# Side-chain replacements in a nanobody against a Fusobacterium DUF1934 protein

An arginine stood out on the target, a positive charge in a site made up largely of aromatic and aliphatic side chains on β-strands. The target was a DUF1934 domain-containing protein from Fusobacterium, and the binder was a nanobody. All structures here were computed rather than measured, so every effect on binding should be read as a prediction.

Target sequence: MRINLILESRELGGEPDIKAVPAIKKIGENSISYKFIDDFGKTSIEIFKNSAIISREGTAKCSMILKKGINTPFDYVTEYINTSFDLFTKEFDISEGGFKAVYVMYQNGELINEINLSVYEK

Starting nanobody: QVQLVESGGGLVRTGGSLRLSCAASGSIRSIVAYKWYRQAPGLQREWIATIYTNGVTKYASSVEGRFTGSRENEETVYLYLNNLEPEDTAVYYCEVETVNPLFPYWGQGTQVTVSS

A model of the two together, with the target as the first chain:
């Protein structure tokens, strides 16, 4: 099913970045899936009750797992580089056709960023 | 909102050289790669170079040996274009990838025109 997906992202203390993408929605038994292609590659967002998986494929491959209250690894992998971050999801709330999450990223014990992320249908 | 600004484009003759630059308007956290693309009129955007934060730089076969990417600092990267050919005529764009897979940063582009 073709829909318009709104993506919002705000770093702590910053202004929000907002974009709209045309996406393909699929409703699974226990999840909702959005897939879209843009100038940066192919992106998949899979949404469960208390978690989401955001995957990107292209010249770089990464998969971000957001699970409420849980630390997950985030790996950025290409043919020439493999680097890892630790990600902790502070908040995750499923909503009508999407989710909101607050997560923090660490590398080598250092706080890198805190992100407020919203994904929703328009 | 941080923006990327490409500059250094222009008109050069075949065999000429240019230096393109890409600068951020503000701080970008958690950068993993800087990429260069180009788009000629009527064609799809073509990846041409990637500069990784560990210093590794890779190129598309169409430009390898002629183009060199380098990083000046956390917010500025260069692409050196040498031995330019008319086929290199395009708008050149930079992209910054971060650990936020949904929001890469992207510039407006700079025109490179190579005359015979």
């Amino acid at each position: 099913m073709r829909i318009n997906l709104i993506l919002e992202s705000r770093e702590l203390g910053g202004e929000p970045d907002i974009k709209a993408v045309p996406a393909i929605k699929k409703i699974g038994e226990n999840s909702i899936s959005y897939k879209f292609i843009d100038d940066f590659g192919k992106t998949s967002i899979e949404i469960f009750k208390n978690s989401a998986i955001i995957s990107r494929e292209g010249t770089a491959k990464c998969s971000m797992i957001l699970k409420k209250g849980i630390n997950t690894p985030f790996d950025y992998v290409t043919e020439y580089i493999n680097t890892s971050f630790d990600l902790f999801t502070k908040e995750f709330d499923i909503s009508e056709g999407g989710f909101k999450a607050v997560y923090v990223m660490y590398q080598n014990g250092e706080l890198i960023n805190e992100i407020n992320l919203s994904v929703y249908e328009k | 909102q941080v923006q990327l600004v490409e500059s250094g484009g222009g008109l050069v003759r075949t065999g000429g050289s240019l230096r393109l630059s890409c600068a951020a308007s503000g701080s970008i956290r958690s950068i993993v790669a800087y990429k260069w693309y180009r788009q000629a009129p009527g064609l799809q955007r073509e990846w041409i170079a990637t500069i990784y934060t560990n210093g590794v730089t890779k190129y598309a076969s169409s430009v390898e040996g002629r183009f060199t990417g380098s990083r000046e600092n956390e917010e500025t990267v260069y692409l050196y274009l040498n031995n330019l050919e008319p086929e290199d005529t395009a708008v050149y764009y930079c992209e910054v990838e971060t650990v936020n897979p949904l929001f890469p940063y992207w510039g407006q582009g700079t025109q490179v025109t190579v005359s015979s």

Residues are numbered sequentially along each chain, not by an antibody scheme. At the start, that arginine, target R56, formed a salt bridge with E97 in the binder's CDR3. The same loop lay across the target's strands, while CDR2 met a target loop bearing Y80 and I81. Each design was built on, and compared with, the best one so far, called the template.

1. Assuming the binder acquired K58E in CDR2, the complex was predicted to be more stable. Lysine and glutamate both rested against target Y80, and the reversed charge made no salt bridge. Elsewhere, binder W47 reached target T59 and binder Y52 reached target Y76, while binder P101 left target I54. The contacts at position 58 itself did not explain the gain. K58E entered the template.

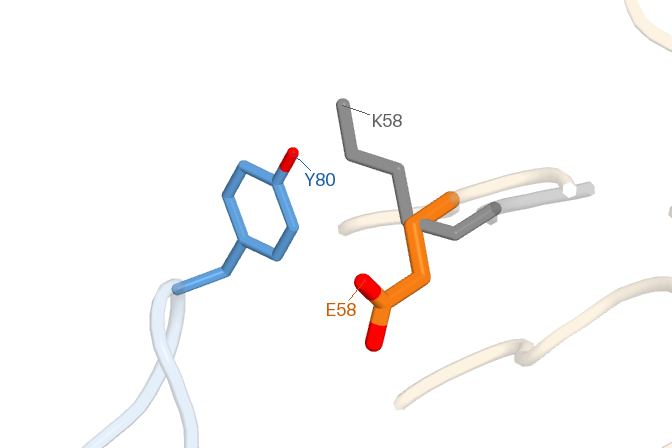
K58E beside target Y80, with the old side chain in gray, the new one in orange and the target's residues in blue. Dashes in these pictures mark polar contacts in a single prediction; some don't hold up in repeat predictions, and the text doesn't count them.

2. With R29V in CDR1, the modelled binder held the target about as firmly. Arginine had leaned on target N113, whereas valine touched the neighboring I112, and binder Q1 gained hydrogen bonds to target E11 and the backbone of E15. The long, charged side chain appeared dispensable in this template, but removing it brought no advantage, so R29 stayed.

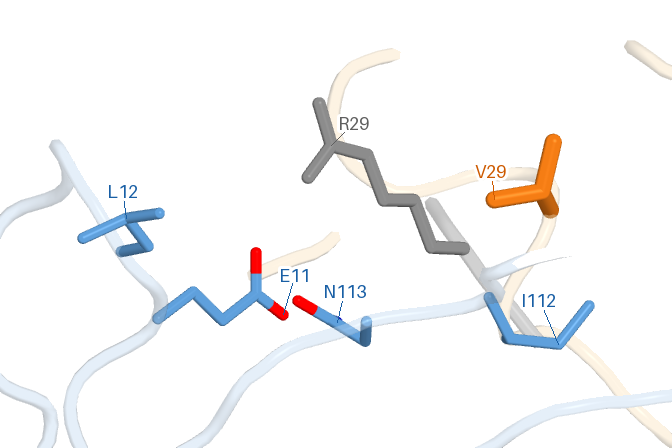
R29V with target E11, L12, I112 and N113.

3. As for R29K, predicted binding was essentially unaffected. Lysine preserved both the positive charge and the contact with target N113, as might be expected of a conservative replacement. Target F40 lost binder P104 as a partner and gained framework residue R45. The template was unchanged.

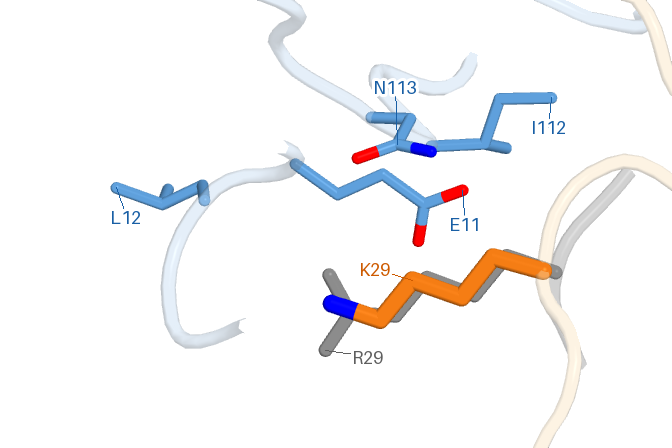
R29K near target E11, L12, I112 and N113.

4. Given V32L/Y105F, the complex was expected to be about as stable as before. In CDR1, leucine covered the same target rings as valine, Y76 and F85. In CDR3, phenylalanine lacked the tyrosine hydroxyl, lost the hydrogen bond to target E11 and found no lasting partner. The replacements may each have been neutral or may have offset one another, and neither was kept.

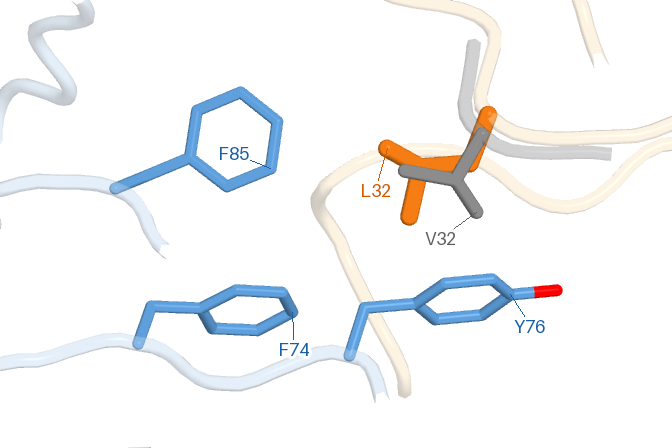
V32L against target F74, Y76 and F85.

5. With P101Q in CDR3, the binder was predicted to grip the target much as before. Proline had touched target M64, while glutamine lay against target R56, C62 and F74 and made a backbone hydrogen bond to R56. Losses elsewhere, including a hydrogen bond from binder Y52 to target T78, may have balanced these additions. The template retained proline.

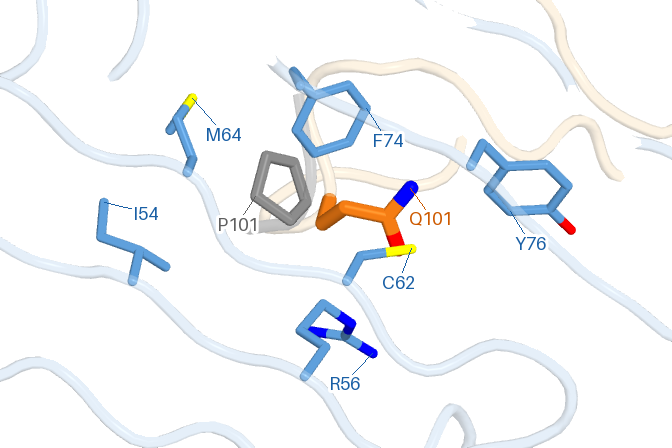
P101Q among target I54, R56, C62, M64, F74 and Y76.

6. In the case of L102T in CDR3, predicted binding suffered. Leucine had occupied a hydrophobic pocket formed by target L7, I45, I54 and L117, with its backbone hydrogen-bonded to target K19. The threonine design could not be placed reliably on the target, so its contacts were uncertain. A shorter, polar side chain plausibly suited this greasy pocket poorly, and it was dropped.

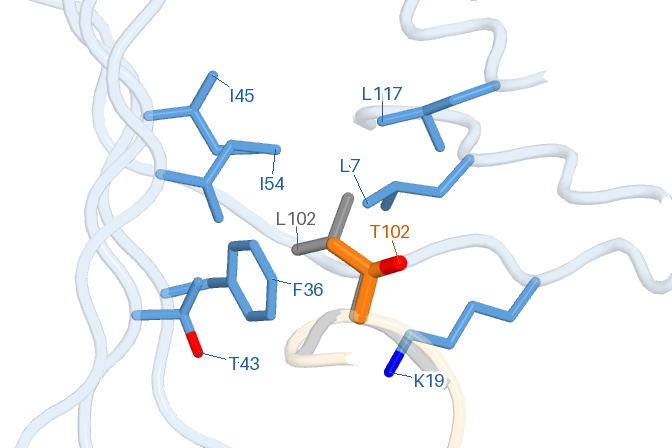
L102T with target L7, K19, F36, I45, I54 and L117.

7. Once the binder acquired L102F, the computed complex was more stable. Phenylalanine kept all of leucine's partners, including the backbone bond to target K19, and also reached target F36 and V119. This suggested that the pocket had spare room for a larger hydrophobic group. Peripheral contacts shifted too: binder S27 gained a hydrogen bond to target E11, and binder K35 lost its bond to target T59. L102F joined K58E in the template.

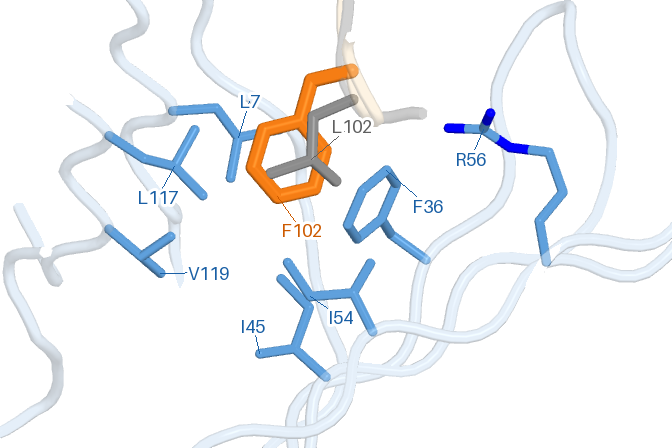
L102F among target L7, F36, I45, I54, L117 and V119.

8. With Y52W in CDR2, the modelled binder held the target less firmly. Tyrosine had spanned target Y76, T78, Y80 and I81, and tryptophan kept the loop contacts but missed Y76. Binder V32 also parted from target F85, although binder E58 gained a hydrogen bond to target Y80. The bulkier ring may have loosened the fit against this aromatic patch. The design was set aside.

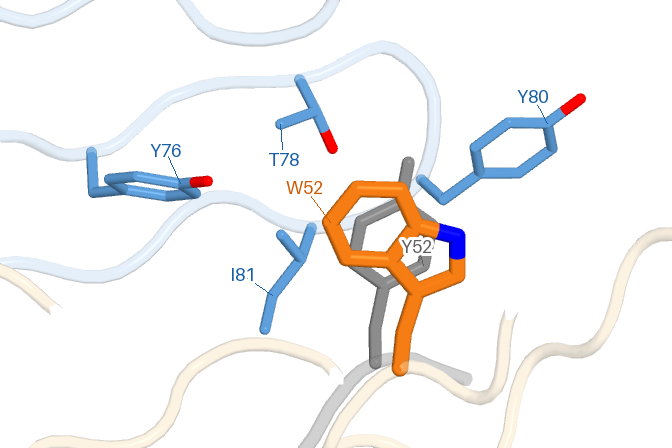
Y52W beside target Y76, T78, Y80 and I81.

9. As for T53S in CDR2, computed binding was about the same. Threonine had only grazed target I81 and T83, and serine just brushed I81. The lost methyl group probably contributed little at the rim of the interface. The template stayed as it was.

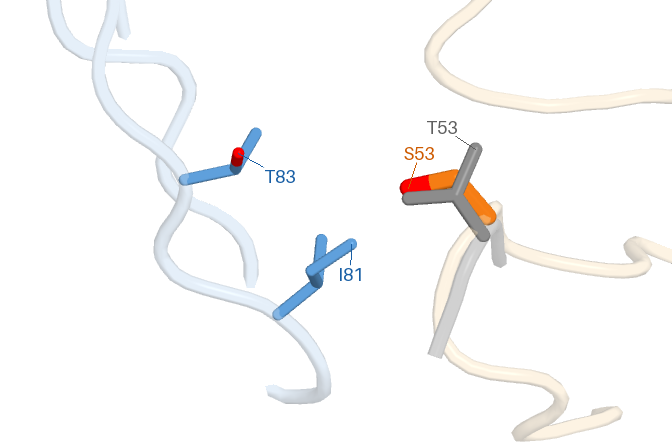
T53S near target I81 and T83.

10. Assuming the binder took on Y52W/P104S, the complex was predicted to be far more stable. This time tryptophan touched target Y76 as well as T78, Y80 and I81. In CDR3, serine lay against target F40 just as proline had. Since Y52W alone had hurt this same template, P104S made the difference when tryptophan was present. Removing proline's constraint may have let the binder settle differently, but the contacts hardly explained so large a gain, and P104S was not tried alone. Both replacements were carried forward.

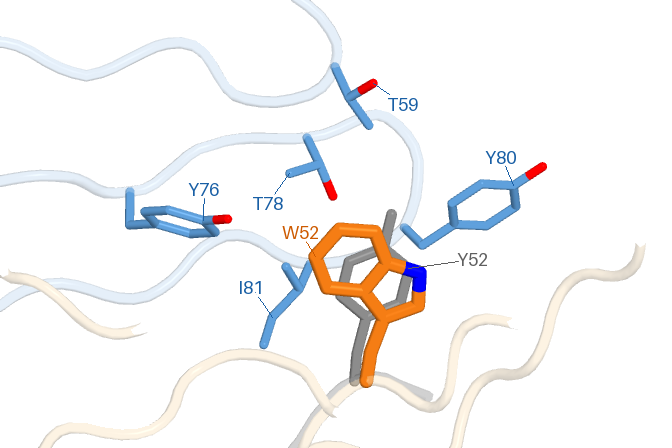
Y52W with target T59, Y76, T78, Y80 and I81.

11. With P101Y, the binder's predicted hold on the target was far weaker. Tyrosine kept proline's contacts with target I54 and M64, added R56, C62 and F74, and hydrogen-bonded to the target backbone. However, binder F102 lost target V119, binder V32 lost target F85, and binder E97 no longer nestled against target Y76. Since flexible glutamine had been tolerated here, the rigid ring may have won its contacts by displacing its neighbors. Proline remained.

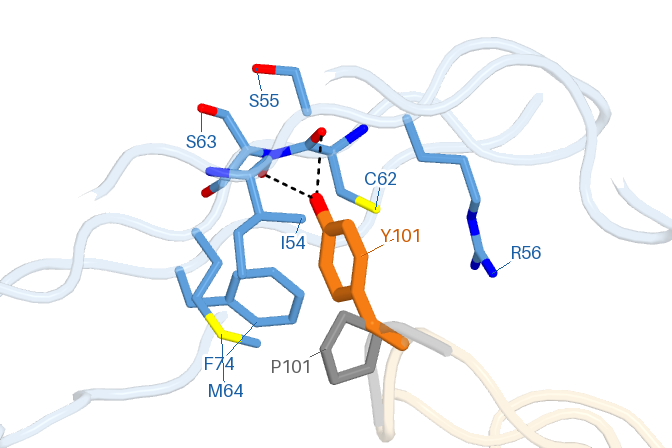
P101Y among target I54, R56, C62, M64 and F74.

12. On the matter of F103M in CDR3, predicted binding was largely unaffected. Phenylalanine had covered target L7, S9, D17, I18 and K19, while methionine lay along S9, R10, E11 and I115. The salt bridge from binder E97 to target R56 disappeared, as did the hydrogen bond from binder N100 to target S9. The new contacts may have compensated, but the template kept F103.

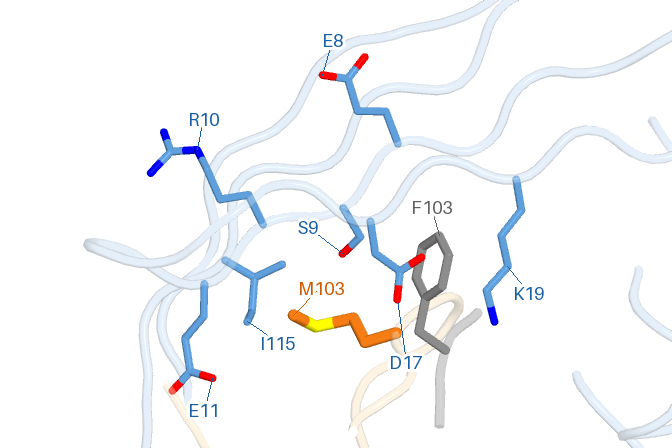
F103M with target S9, R10, E11, D17, K19 and I115.

13. Given V32T, the modelled complex was about as stable as the template's. Threonine, similar to valine in shape, stayed against target Y76 and hydrogen-bonded to it, but gave up target F85. A polar gain seemed to offset a hydrophobic loss, and V32 was retained.

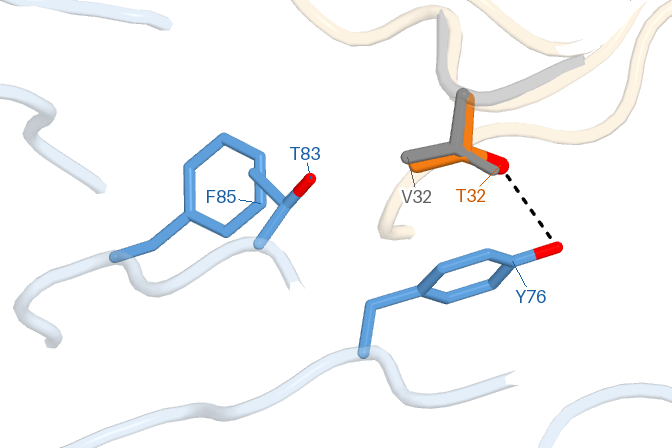
V32T beside target Y76, T83 and F85.

14. With N54R/F102V, the binder was predicted to hold the target far less firmly. In CDR2, asparagine had touched target I81 and bonded to the backbone of Y80, whereas arginine met target I112 and formed a salt bridge with E110. Valine kept the backbone bond to target K19 but touched only I54 in the pocket. The binder shifted on the target, and its W52 and V56 left target Y80. An underfilled pocket was a likely contributor, though the effects of the two replacements could not be separated. Neither was adopted.

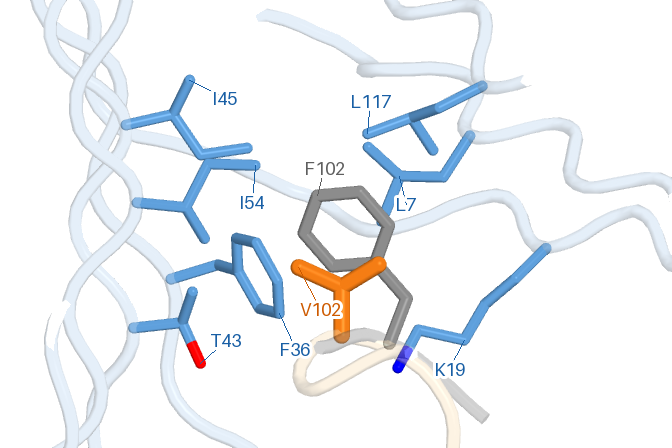
F102V with target L7, K19, F36, I45, I54 and L117.

15. In the case of F102I, computed binding suffered greatly. Isoleucine still met target L7, I54 and L117 and kept the backbone bond to K19, but it lost F36, I45 and V119. Hydrophobicity alone was apparently insufficient, as the smaller, β-branched side chain could not match the ring's reach. F102 stayed in the template.

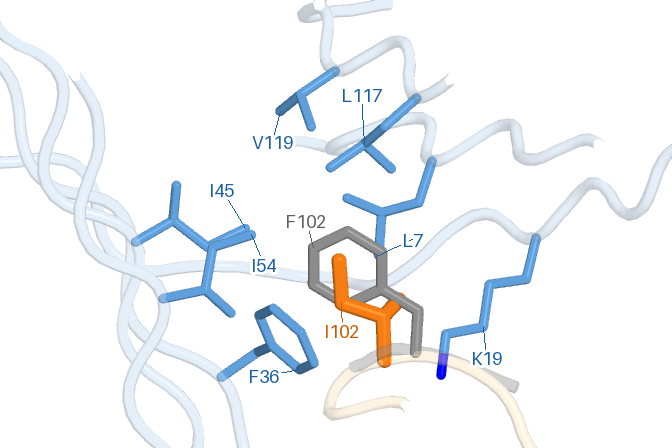
F102I among target L7, F36, I45, I54, L117 and V119.

16. Assuming the binder acquired S30R/P101I, the complex was expected to be far less stable. In CDR1, serine had only skimmed target I112 and N113, while arginine pressed against both and formed a salt bridge with target E11. Isoleucine kept proline's partners, target I54 and M64, and added R56 and C62. These richer contacts did not explain the decline, and neither replacement could be blamed alone. The template was kept.

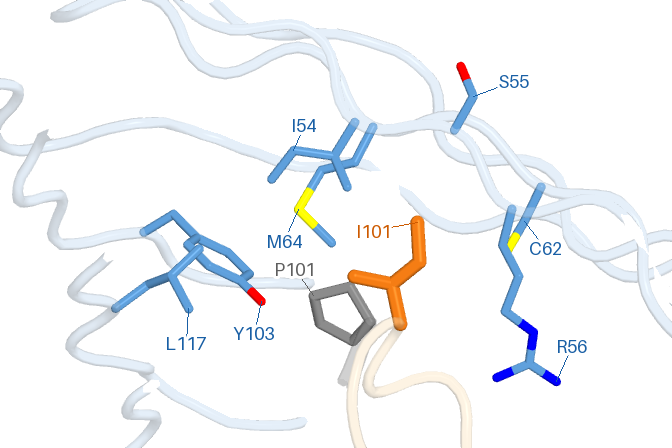
P101I with target I54, R56, C62, M64, Y103 and L117.

The best design overall was design 10, which carried Y52W/K58E/L102F/P104S. It was predicted to bind far better than the starting nanobody, and its interface was modelled with confidence.

Final nanobody: QVQLVESGGGLVRTGGSLRLSCAASGSIRSIVAYKWYRQAPGLQREWIATIWTNGVTEYASSVEGRFTGSRENEETVYLYLNNLEPEDTAVYYCEVETVNPFFSYWGQGTQVTVSS

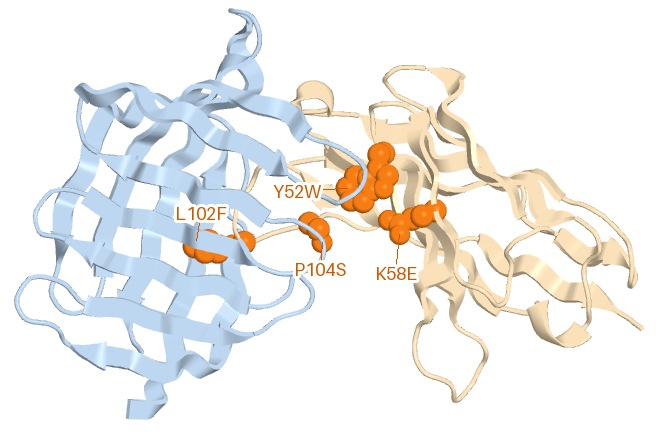
The whole final complex, with the target in pale blue, the binder in pale orange and the side chains that differ from the start as orange spheres.

Against this target, the predictions favored a phenylalanine at binder position 102 to fill the pocket lined by target L7, F36, I45, I54, L117 and V119. Around it in CDR3, V99 met target F74, F85 and M105, and E97 paired with target R56, although neither binder position was varied. Binder position 103 accepted phenylalanine or methionine, and position 101 accepted proline or glutamine.

In CDR2, the predictions favored glutamate over lysine at 58, with an aromatic residue at 52 lying across target Y76, T78, Y80 and I81. Tryptophan there was favored only together with serine at binder position 104. The modest changes tried at binder positions 29, 32 and 53 offered no predicted gain. The choices to avoid were smaller or polar side chains at 102, tyrosine at 101, Y52W alone, and the pairs N54R/F102V and S30R/P101I. Overall, the predictions rewarded a well-filled hydrophobic pocket more reliably than added hydrogen bonds or salt bridges.